Biochemist: How does a binder grip a surface crowded with arginines and lysines, yet interrupted by glutamates and exposed hydrophobic groups? That is the problem at this site on Flavobacterium arsenate reductase.

The target sequence is: MIEVLHNPRCGKSRNCLAFLDEKNIEYTIVKYLENPLDTNEIEILLKKLNLEPIDLIRQKEPIWIENYKGKKLSRKELIKVIQKNPILIERPIVISKNYAVIARDLSKSEVLFNKVLGNQS

The starting minibinder, 79 residues long, is: GVVEILERAGRGELSSRELDRRFRRVARAALRRGEEDELEEMLQDMYVEAPERGSSRENRLYLAAIARMIYILQYEPLQ

Co-folded model of the target and the binder:
Amino acid sequence: MIEVLHNPRCGKSRNCLAFLDEKNIEYTIVKYLENPLDTNEIEILLKKLNLEPIDLIRQKEPIWIENYKGKKLSRKELIKVIQKNPILIERPIVISKNYAVIARDLSKSEVLFNKVLGNQS
Amino acid sequence: GVVEILERAGRGELSSRELDRRFRRVARAALRRGEEDELEEMLQDMYVEAPERGSSRENRLYLAAIARMIYILQYEPLQ
Repeated sequence: MIEVLHNPRCGKSRNCLAFLDEKNIEYTIVKYLENPLDTNEIEILLKKLNLEPIDLIRQKEPIWIENYKGKKLSRKELIKVIQKNPILIERPIVISKNYAVIARDLSKSEVLFNKVLGNQS
Repeated sequence: GVVEILERAGRGELSSRELDRRFRRVARAALRRGEEDELEEMLQDMYVEAPERGSSRENRLYLAAIARMIYILQYEPLQ
């Protein structure tokens, strides 16, 4: 039911899992760096996040800066860039049926978290 | 620490193996202290804000070293 796009090398990503465990929330882990999302999965994710592709991208990554920064890329092209370079996806992401949230700061994300976790309607 | 490693790498004084070895010690210490996110952010900021260095080669070595450090932190096993 709940999925988490998780990077075990990221402290914030580990903190997110610890928070869900403390709340006794069941989830599955998606190791998106090992098994990259395809373009359809990225589209669904962006819709649930209510974000444009550029907002999902970690723009301080060397691969972004060296190869893509400053180029005029269409929405479709940006999604392909994310598919090719899954490290660009901001993490962690908590995903429910209808919503998703980038959960890097649990205190600042609590309202969105409650929407994702408590979406009963 | 990281600044010294980067300065030496930029001057061409460290092989890739030596850079990896020195940085892995820094990364393991950061992981033990729960500071790996801060280390990653510092490296990313340094990559974005890197000043022009003397020669074009020295600048490329400096940036390559930072990118390698970020890669190690993100992907490689840390013992």

Structural biologist: Covering charged groups strips away their water, a cost that new interactions must repay. All structures and binding effects we discuss are computed, not measured.

Biochemist: The first round is Glu40→Phe, in binder helix 3. The glutamate forms salt bridges with target Arg58 and Arg91, close to Glu61. I need something at least as good as the starting design. Does this clear that bar?

Structural biologist: No, it is predicted to fall far short. No reliable binding arrangement emerges, plausibly because a bulky, neutral ring cannot replace the charge pairing.

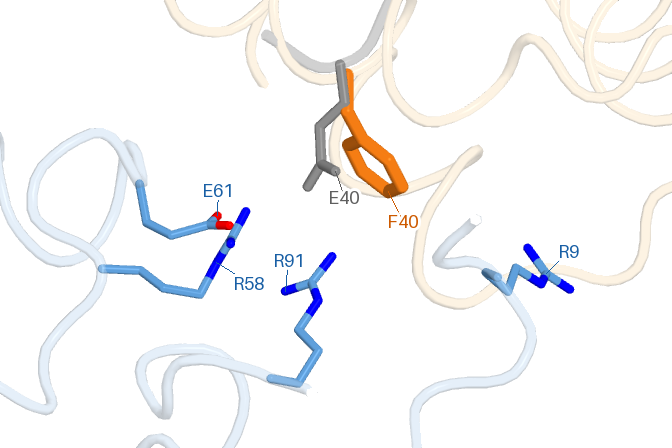
Glu40→Phe near target Arg58, Glu61 and Arg91, with the old side chain gray, the new one orange and target residues blue. These views use one predicted model apiece and draw its polar contacts as dashes; only those that persist from model to model count as bonds in the text.

Biochemist: Binder Gln74, in helix 4, hydrogen-bonds to target Glu61 and rests against Ile87. With Gln74→Glu, which way would binding move?

Structural biologist: Upward, by prediction, making this the running best. Glu74 keeps the Ile87 contact, pairs with target Arg58 and bonds through its backbone to Arg9. Those gains probably outweigh repulsion from Glu61.

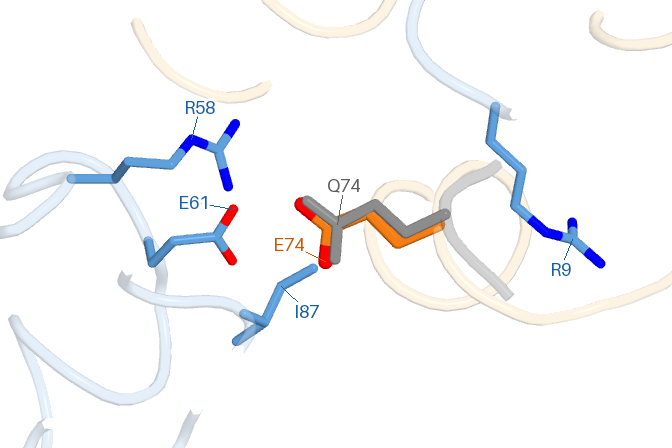
Gln74→Glu with target Arg9, Arg58, Glu61 and Ile87.

Biochemist: Binder Asp37, in helix 3, hydrogen-bonds to the backbone of target Gly11 and Lys12 and pairs with that lysine's charge. Would skipping Asp37→Gln mean missing a better binder?

Structural biologist: No, predicted binding declines sharply, and the binder cannot be placed with confidence. A short carboxylate likely suits those backbone groups better than a longer, neutral amide.

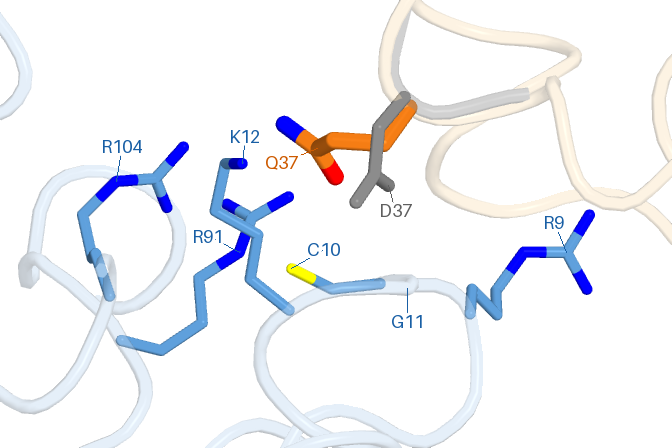
Asp37→Gln with target Cys10, Gly11 and Lys12.

Biochemist: Back to binder Glu40, which bridges target Arg58 and Arg91. Should Glu40→Ile be avoided?

Structural biologist: Yes, modelled binding drops. Isoleucine only grazes Arg58, and binder Asp37 loses its salt bridge to target Lys12. Lost charge pairing is again the likely cause.

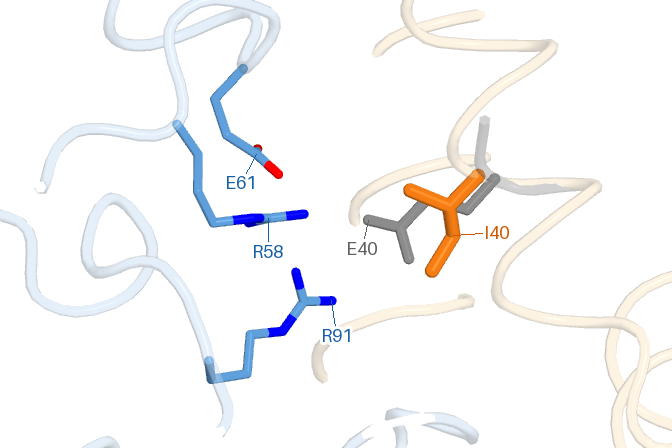
Glu40→Ile with target Arg58, Glu61 and Arg91.

Biochemist: In binder helix 3, Asp45 pairs with target Lys60, while Tyr47 lies against target Pro62, Ile65 and Glu66, hydrogen-bonding to the last. Is Asp45→Gln/Tyr47→Met an improvement or a regression?

Structural biologist: A large predicted regression, with no dependable model of the complex. Removing either the charge or the ring could matter, and this pair cannot separate them.

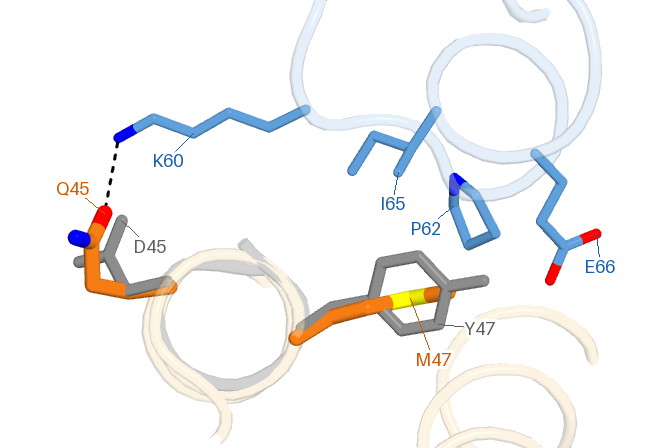
Asp45→Gln/Tyr47→Met with target Lys60, Pro62, Ile65 and Glu66.

Biochemist: How does Tyr47→Leu fare, changing only that tyrosine against target Pro62, Ile65 and Glu66?

Structural biologist: It is expected to fare worse. Leucine still touches Pro62 and Ile65 but loses both packing and hydrogen bonding with Glu66, suggesting that tyrosine's reach is useful.

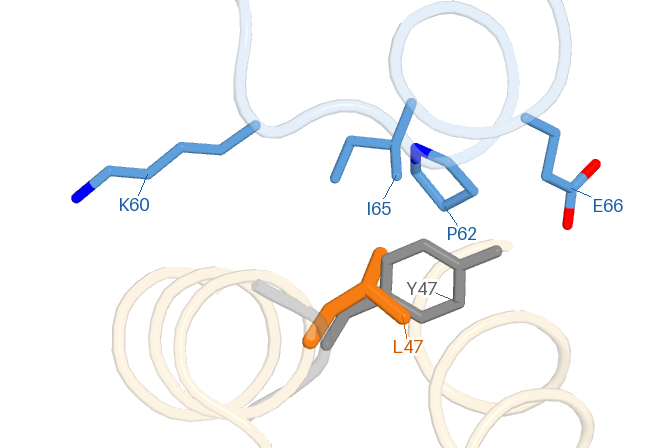
Tyr47→Leu with target Pro62, Ile65 and Glu66.

Biochemist: Binder Glu74 contacts target Arg9, Arg58 and Ile87. Does Glu74→Trp at least match the running best?

Structural biologist: No, it falls far short in the predictions, and its placement is uncertain. The large indole may fit poorly among these polar groups, and it cannot form the salt bridge.

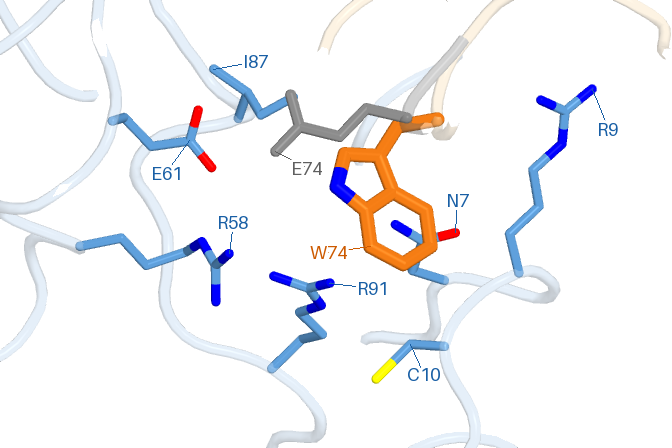
Glu74→Trp with target Arg9, Arg58, Ile87 and Arg91.

Biochemist: Pro51, in binder helix 3, has no consistent target contact. If the running best acquires Pro51→Tyr, where does binding go?

Structural biologist: Upward, the predictions say, so Tyr51 is carried forward with Glu74. It settles against target Ile65 and Glu66, probably extending the patch that binder Tyr47 covers.

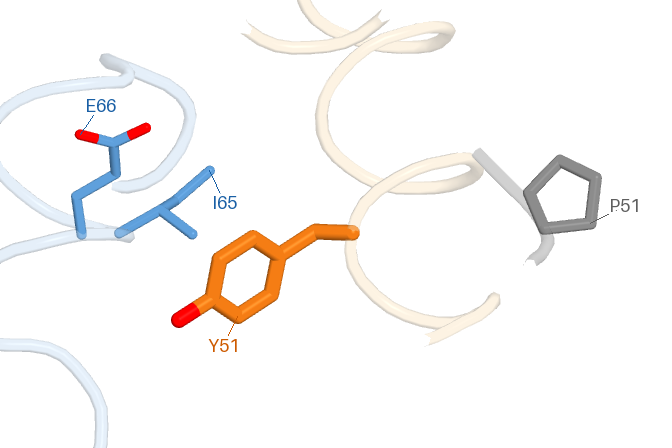
Pro51→Tyr, with the binders superposed, beside target Ile65 and Glu66.

Biochemist: Tyr51→Met replaces that ring against target Ile65 and Glu66. Would I miss a better binder by leaving it out?

Structural biologist: No, computed binding declines steeply. Methionine touches only Ile65, so a flexible chain seems a poor substitute for the broad ring.

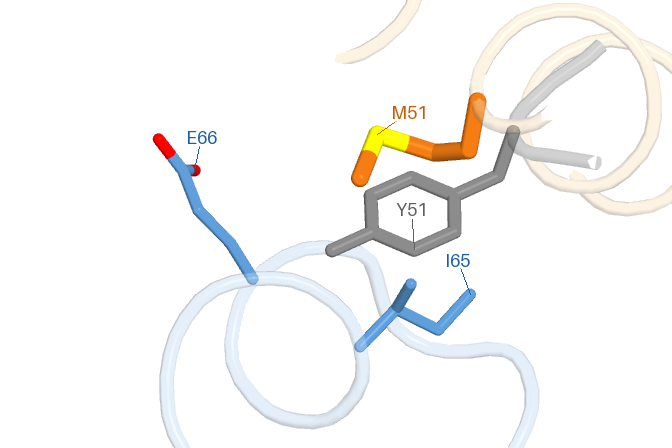
Tyr51→Met with target Ile65 and Glu66.

Biochemist: Binder Gln44, in helix 3, leans on target Lys60 and hydrogen-bonds to Glu61, while binder Tyr47 covers target Pro62, Ile65 and Glu66. Should Gln44→Glu/Tyr47→Trp be avoided?

Structural biologist: Yes, predicted binding drops greatly. Glu44 gains a salt bridge to target Arg58 but puts negative charge beside Glu61. Trp47 keeps the packing without the Glu66 hydrogen bond. Either mutation could be responsible.

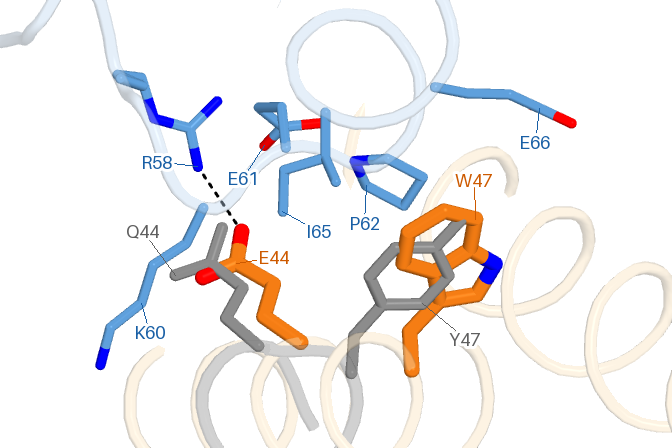
Gln44→Glu/Tyr47→Trp with target Arg58, Lys60, Glu61, Pro62, Ile65 and Glu66.

Biochemist: Binder Asp37 holds target Gly11 and Lys12, and binder Glu74 meets target Arg58 and Ile87. Is Asp37→Asn/Glu74→Tyr a step forward or back?

Structural biologist: A long step back, as modelled. Asn37 merely brushes target Cys10, Gly11 and Lys12. Tyr74 contacts target Asn7, Arg9 and Ile87 and hydrogen-bonds to Arg91, while binder Glu36 gains contact with Cys10. These additions apparently cannot offset losing both carboxylates.

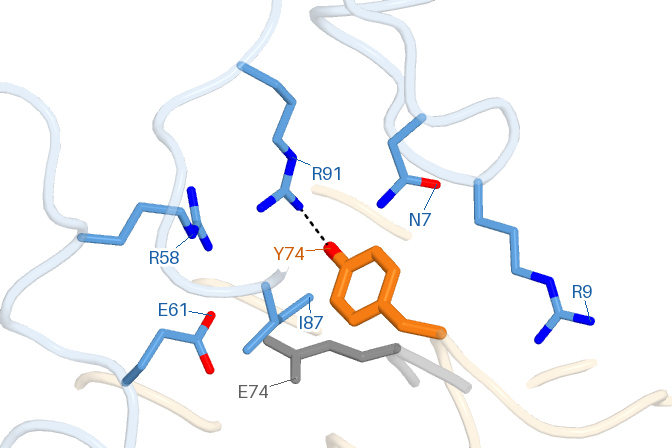
Glu74→Tyr with target Asn7, Arg9, Arg58, Ile87 and Arg91.

Biochemist: How does Asp37→Met/Glu40→Ile fare? It replaces the binder's salt-bridge partners for target Lys12, Arg58 and Arg91.

Structural biologist: Far worse, by prediction. Met37 rests on target Cys10, Ile40 finds no lasting contact, and binder Tyr47 loses its hydrogen bond to target Glu66. Nonpolar side chains presumably leave the positive charges uncompensated.

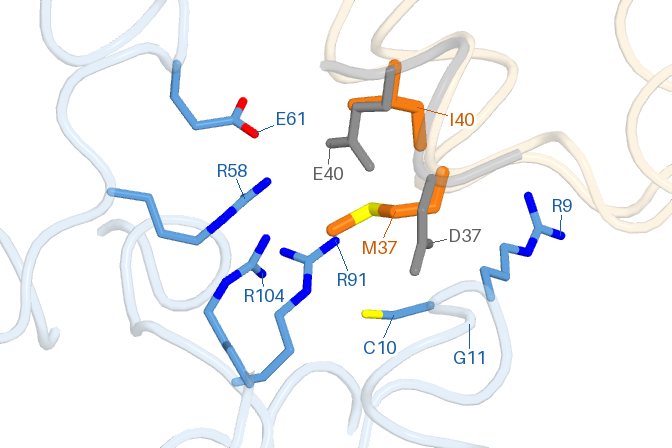
Asp37→Met/Glu40→Ile with target Cys10, Gly11, Arg58 and Arg91.

Biochemist: Pro77, in the loop after binder helix 4, lightly touches target Arg9. Is Pro77→Val at least as good as the running best?

Structural biologist: No, its predicted binding is much weaker. Val77's backbone bonds to Arg9, binder Leu31 meets that arginine, and binder Glu74 gains target Asn7 and Arg91. However, binder Ile72, Leu73 and Glu76 lose their backbone hydrogen bonds to Arg9. Proline's rigidity may hold that cradle in shape.

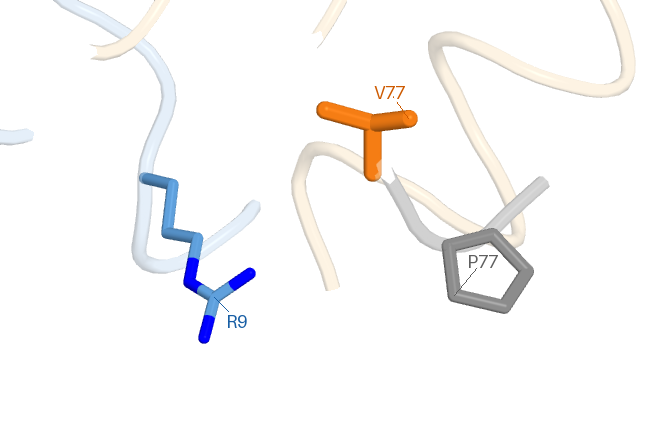
Pro77→Val with target Arg9.

Biochemist: Suppose we make Glu74→Ile, where the glutamate pairs with target Arg58 and touches Ile87. Which way does binding move?

Structural biologist: Sharply downward, as computed. Ile74 keeps Ile87, and binder Tyr75 picks up target Leu33, but the salt bridge disappears. Position 74 seems to need polar interactions as well as packing.

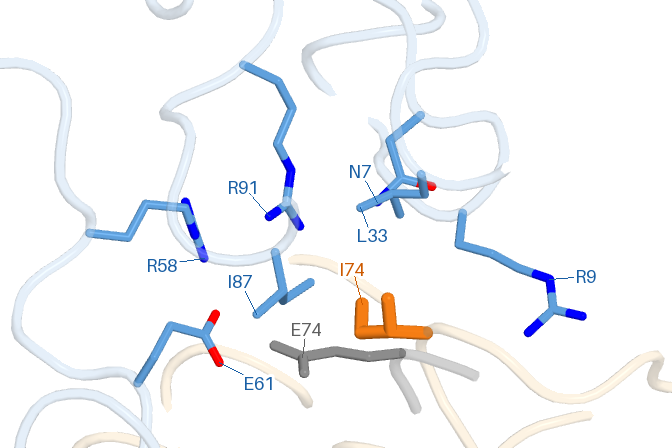
Glu74→Ile with target Leu33, Arg58 and Ile87.

Biochemist: Glu41, in binder helix 3, makes no persistent target contact. Would omitting Glu41→Ile cost me a better binder?

Structural biologist: No, predicted binding declines. Ile41 also lacks a stable contact, though binder Asp37 loses its salt bridge to target Lys12. The effect may be indirect; contacts at position 41 don't explain it.

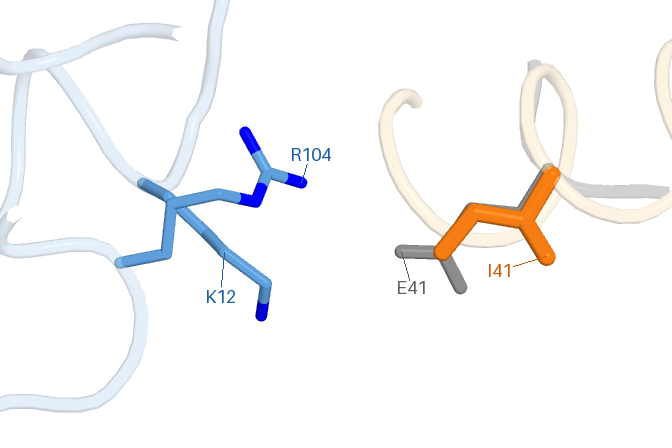
Glu41→Ile with target Lys12 and Arg104.

Biochemist: Leu73, in binder helix 4, hydrogen-bonds through its backbone to target Arg9. Should I avoid Leu73→Gln?

Structural biologist: Yes, expected binding drops heavily, and no convincing complex emerges. Glutamine has the same backbone, so that bond alone is no explanation. Perhaps leucine helps keep the helix positioned.

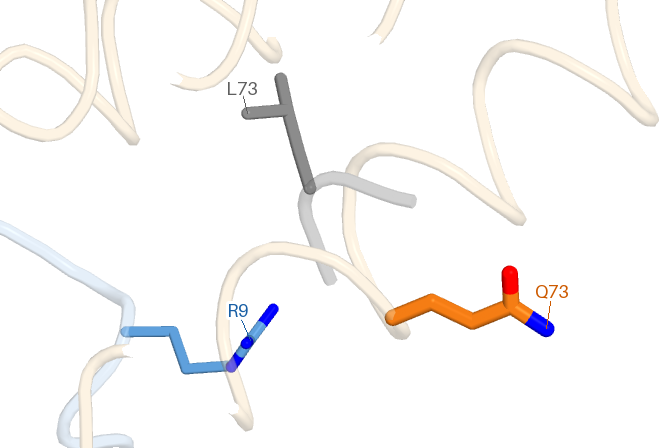
Leu73→Gln, with the binders superposed, beside target Arg9.

Biochemist: Binder Asp37 bonds to the backbone of target Gly11 and Lys12 and forms a salt bridge with the lysine. Is Asp37→Trp an improvement or a regression?

Structural biologist: A large regression, by prediction. Trp37 lies against target Cys10, Lys12 and Arg104, but the hydrogen bonds and salt bridge are gone. This spot seems to prefer a small anion to extra contact area.

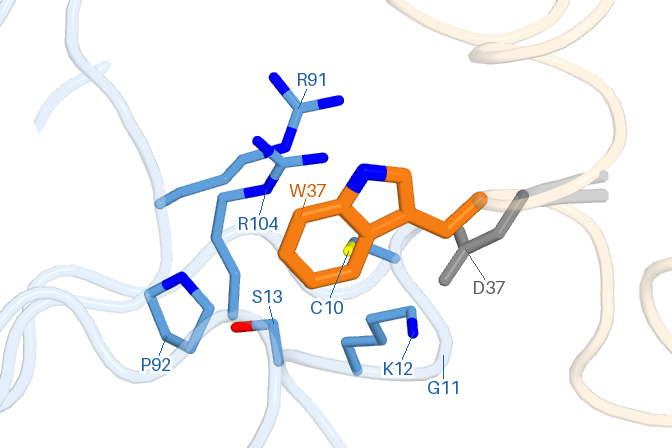
Asp37→Trp with target Cys10, Gly11, Lys12 and Arg104.

Biochemist: Binder Glu74 pairs with target Arg58, and both it and its helix neighbour Tyr75 touch target Ile87. How does Glu74→Asn/Tyr75→Val fare against the running best?

Structural biologist: It is predicted to fare better, and becomes the running best. Asn74 keeps Ile87 and hydrogen-bonds to target Asn7 and Arg91. Val75 just skims target Arg9, which binder Leu31 now lies against. Hydrogen bonds may substitute for the salt bridge, but neither mutation can be credited alone.

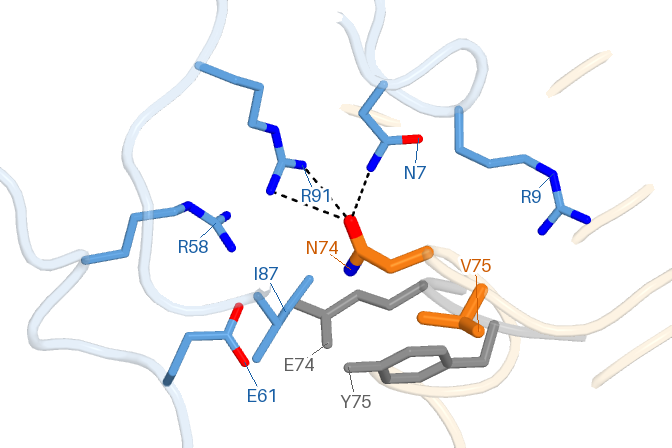
Glu74→Asn/Tyr75→Val with target Asn7, Arg9, Arg58, Ile87 and Arg91.

Biochemist: Which design is best overall?

Structural biologist: The one carrying Pro51→Tyr/Gln74→Asn/Tyr75→Val relative to the start. It is predicted to bind far better than the starting design, with a confidently modelled interface.

Its sequence is: GVVEILERAGRGELSSRELDRRFRRVARAALRRGEEDELEEMLQDMYVEAYERGSSRENRLYLAAIARMIYILNVEPLQ

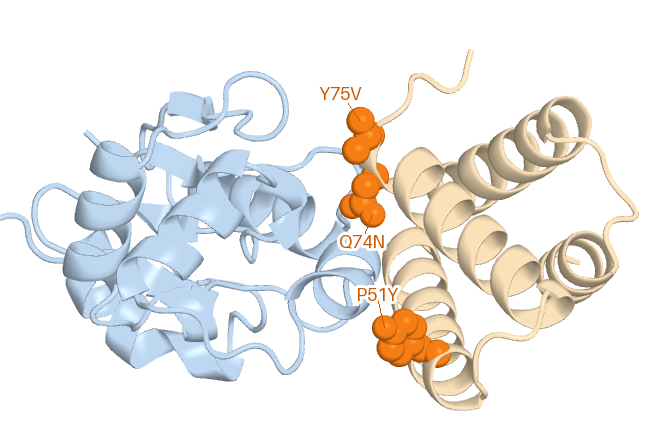
The whole final complex, with the target pale blue, the binder pale orange and the side chains that differ from the start as orange spheres.

Biochemist: So what does this target want from a binder?

Structural biologist: The predictions favor carboxylates along binder helix 3, especially Asp37 against target Gly11 and Lys12, and Glu40 against target Arg58 and Arg91. Binder Glu36 and Asp45 also pair with target Arg14 and Lys60, respectively, though neither is tested alone. Tyrosines are favored at binder positions 47 and 51, together covering target Pro62, Ile65 and Glu66. Binder position 74 does best with a modestly sized polar side chain that touches target Ile87 and engages a nearby arginine. Binder Leu73 and Pro77 are worth keeping, probably because they shape the backbone that holds target Arg9.

The predictions disfavor neutral replacements at binder positions 37 and 40, aromatic or purely hydrophobic side chains at 74, and aliphatic substitutes for the tyrosines at 47 and 51. They also advise care with binder Glu41, which appears to matter without a lasting contact of its own.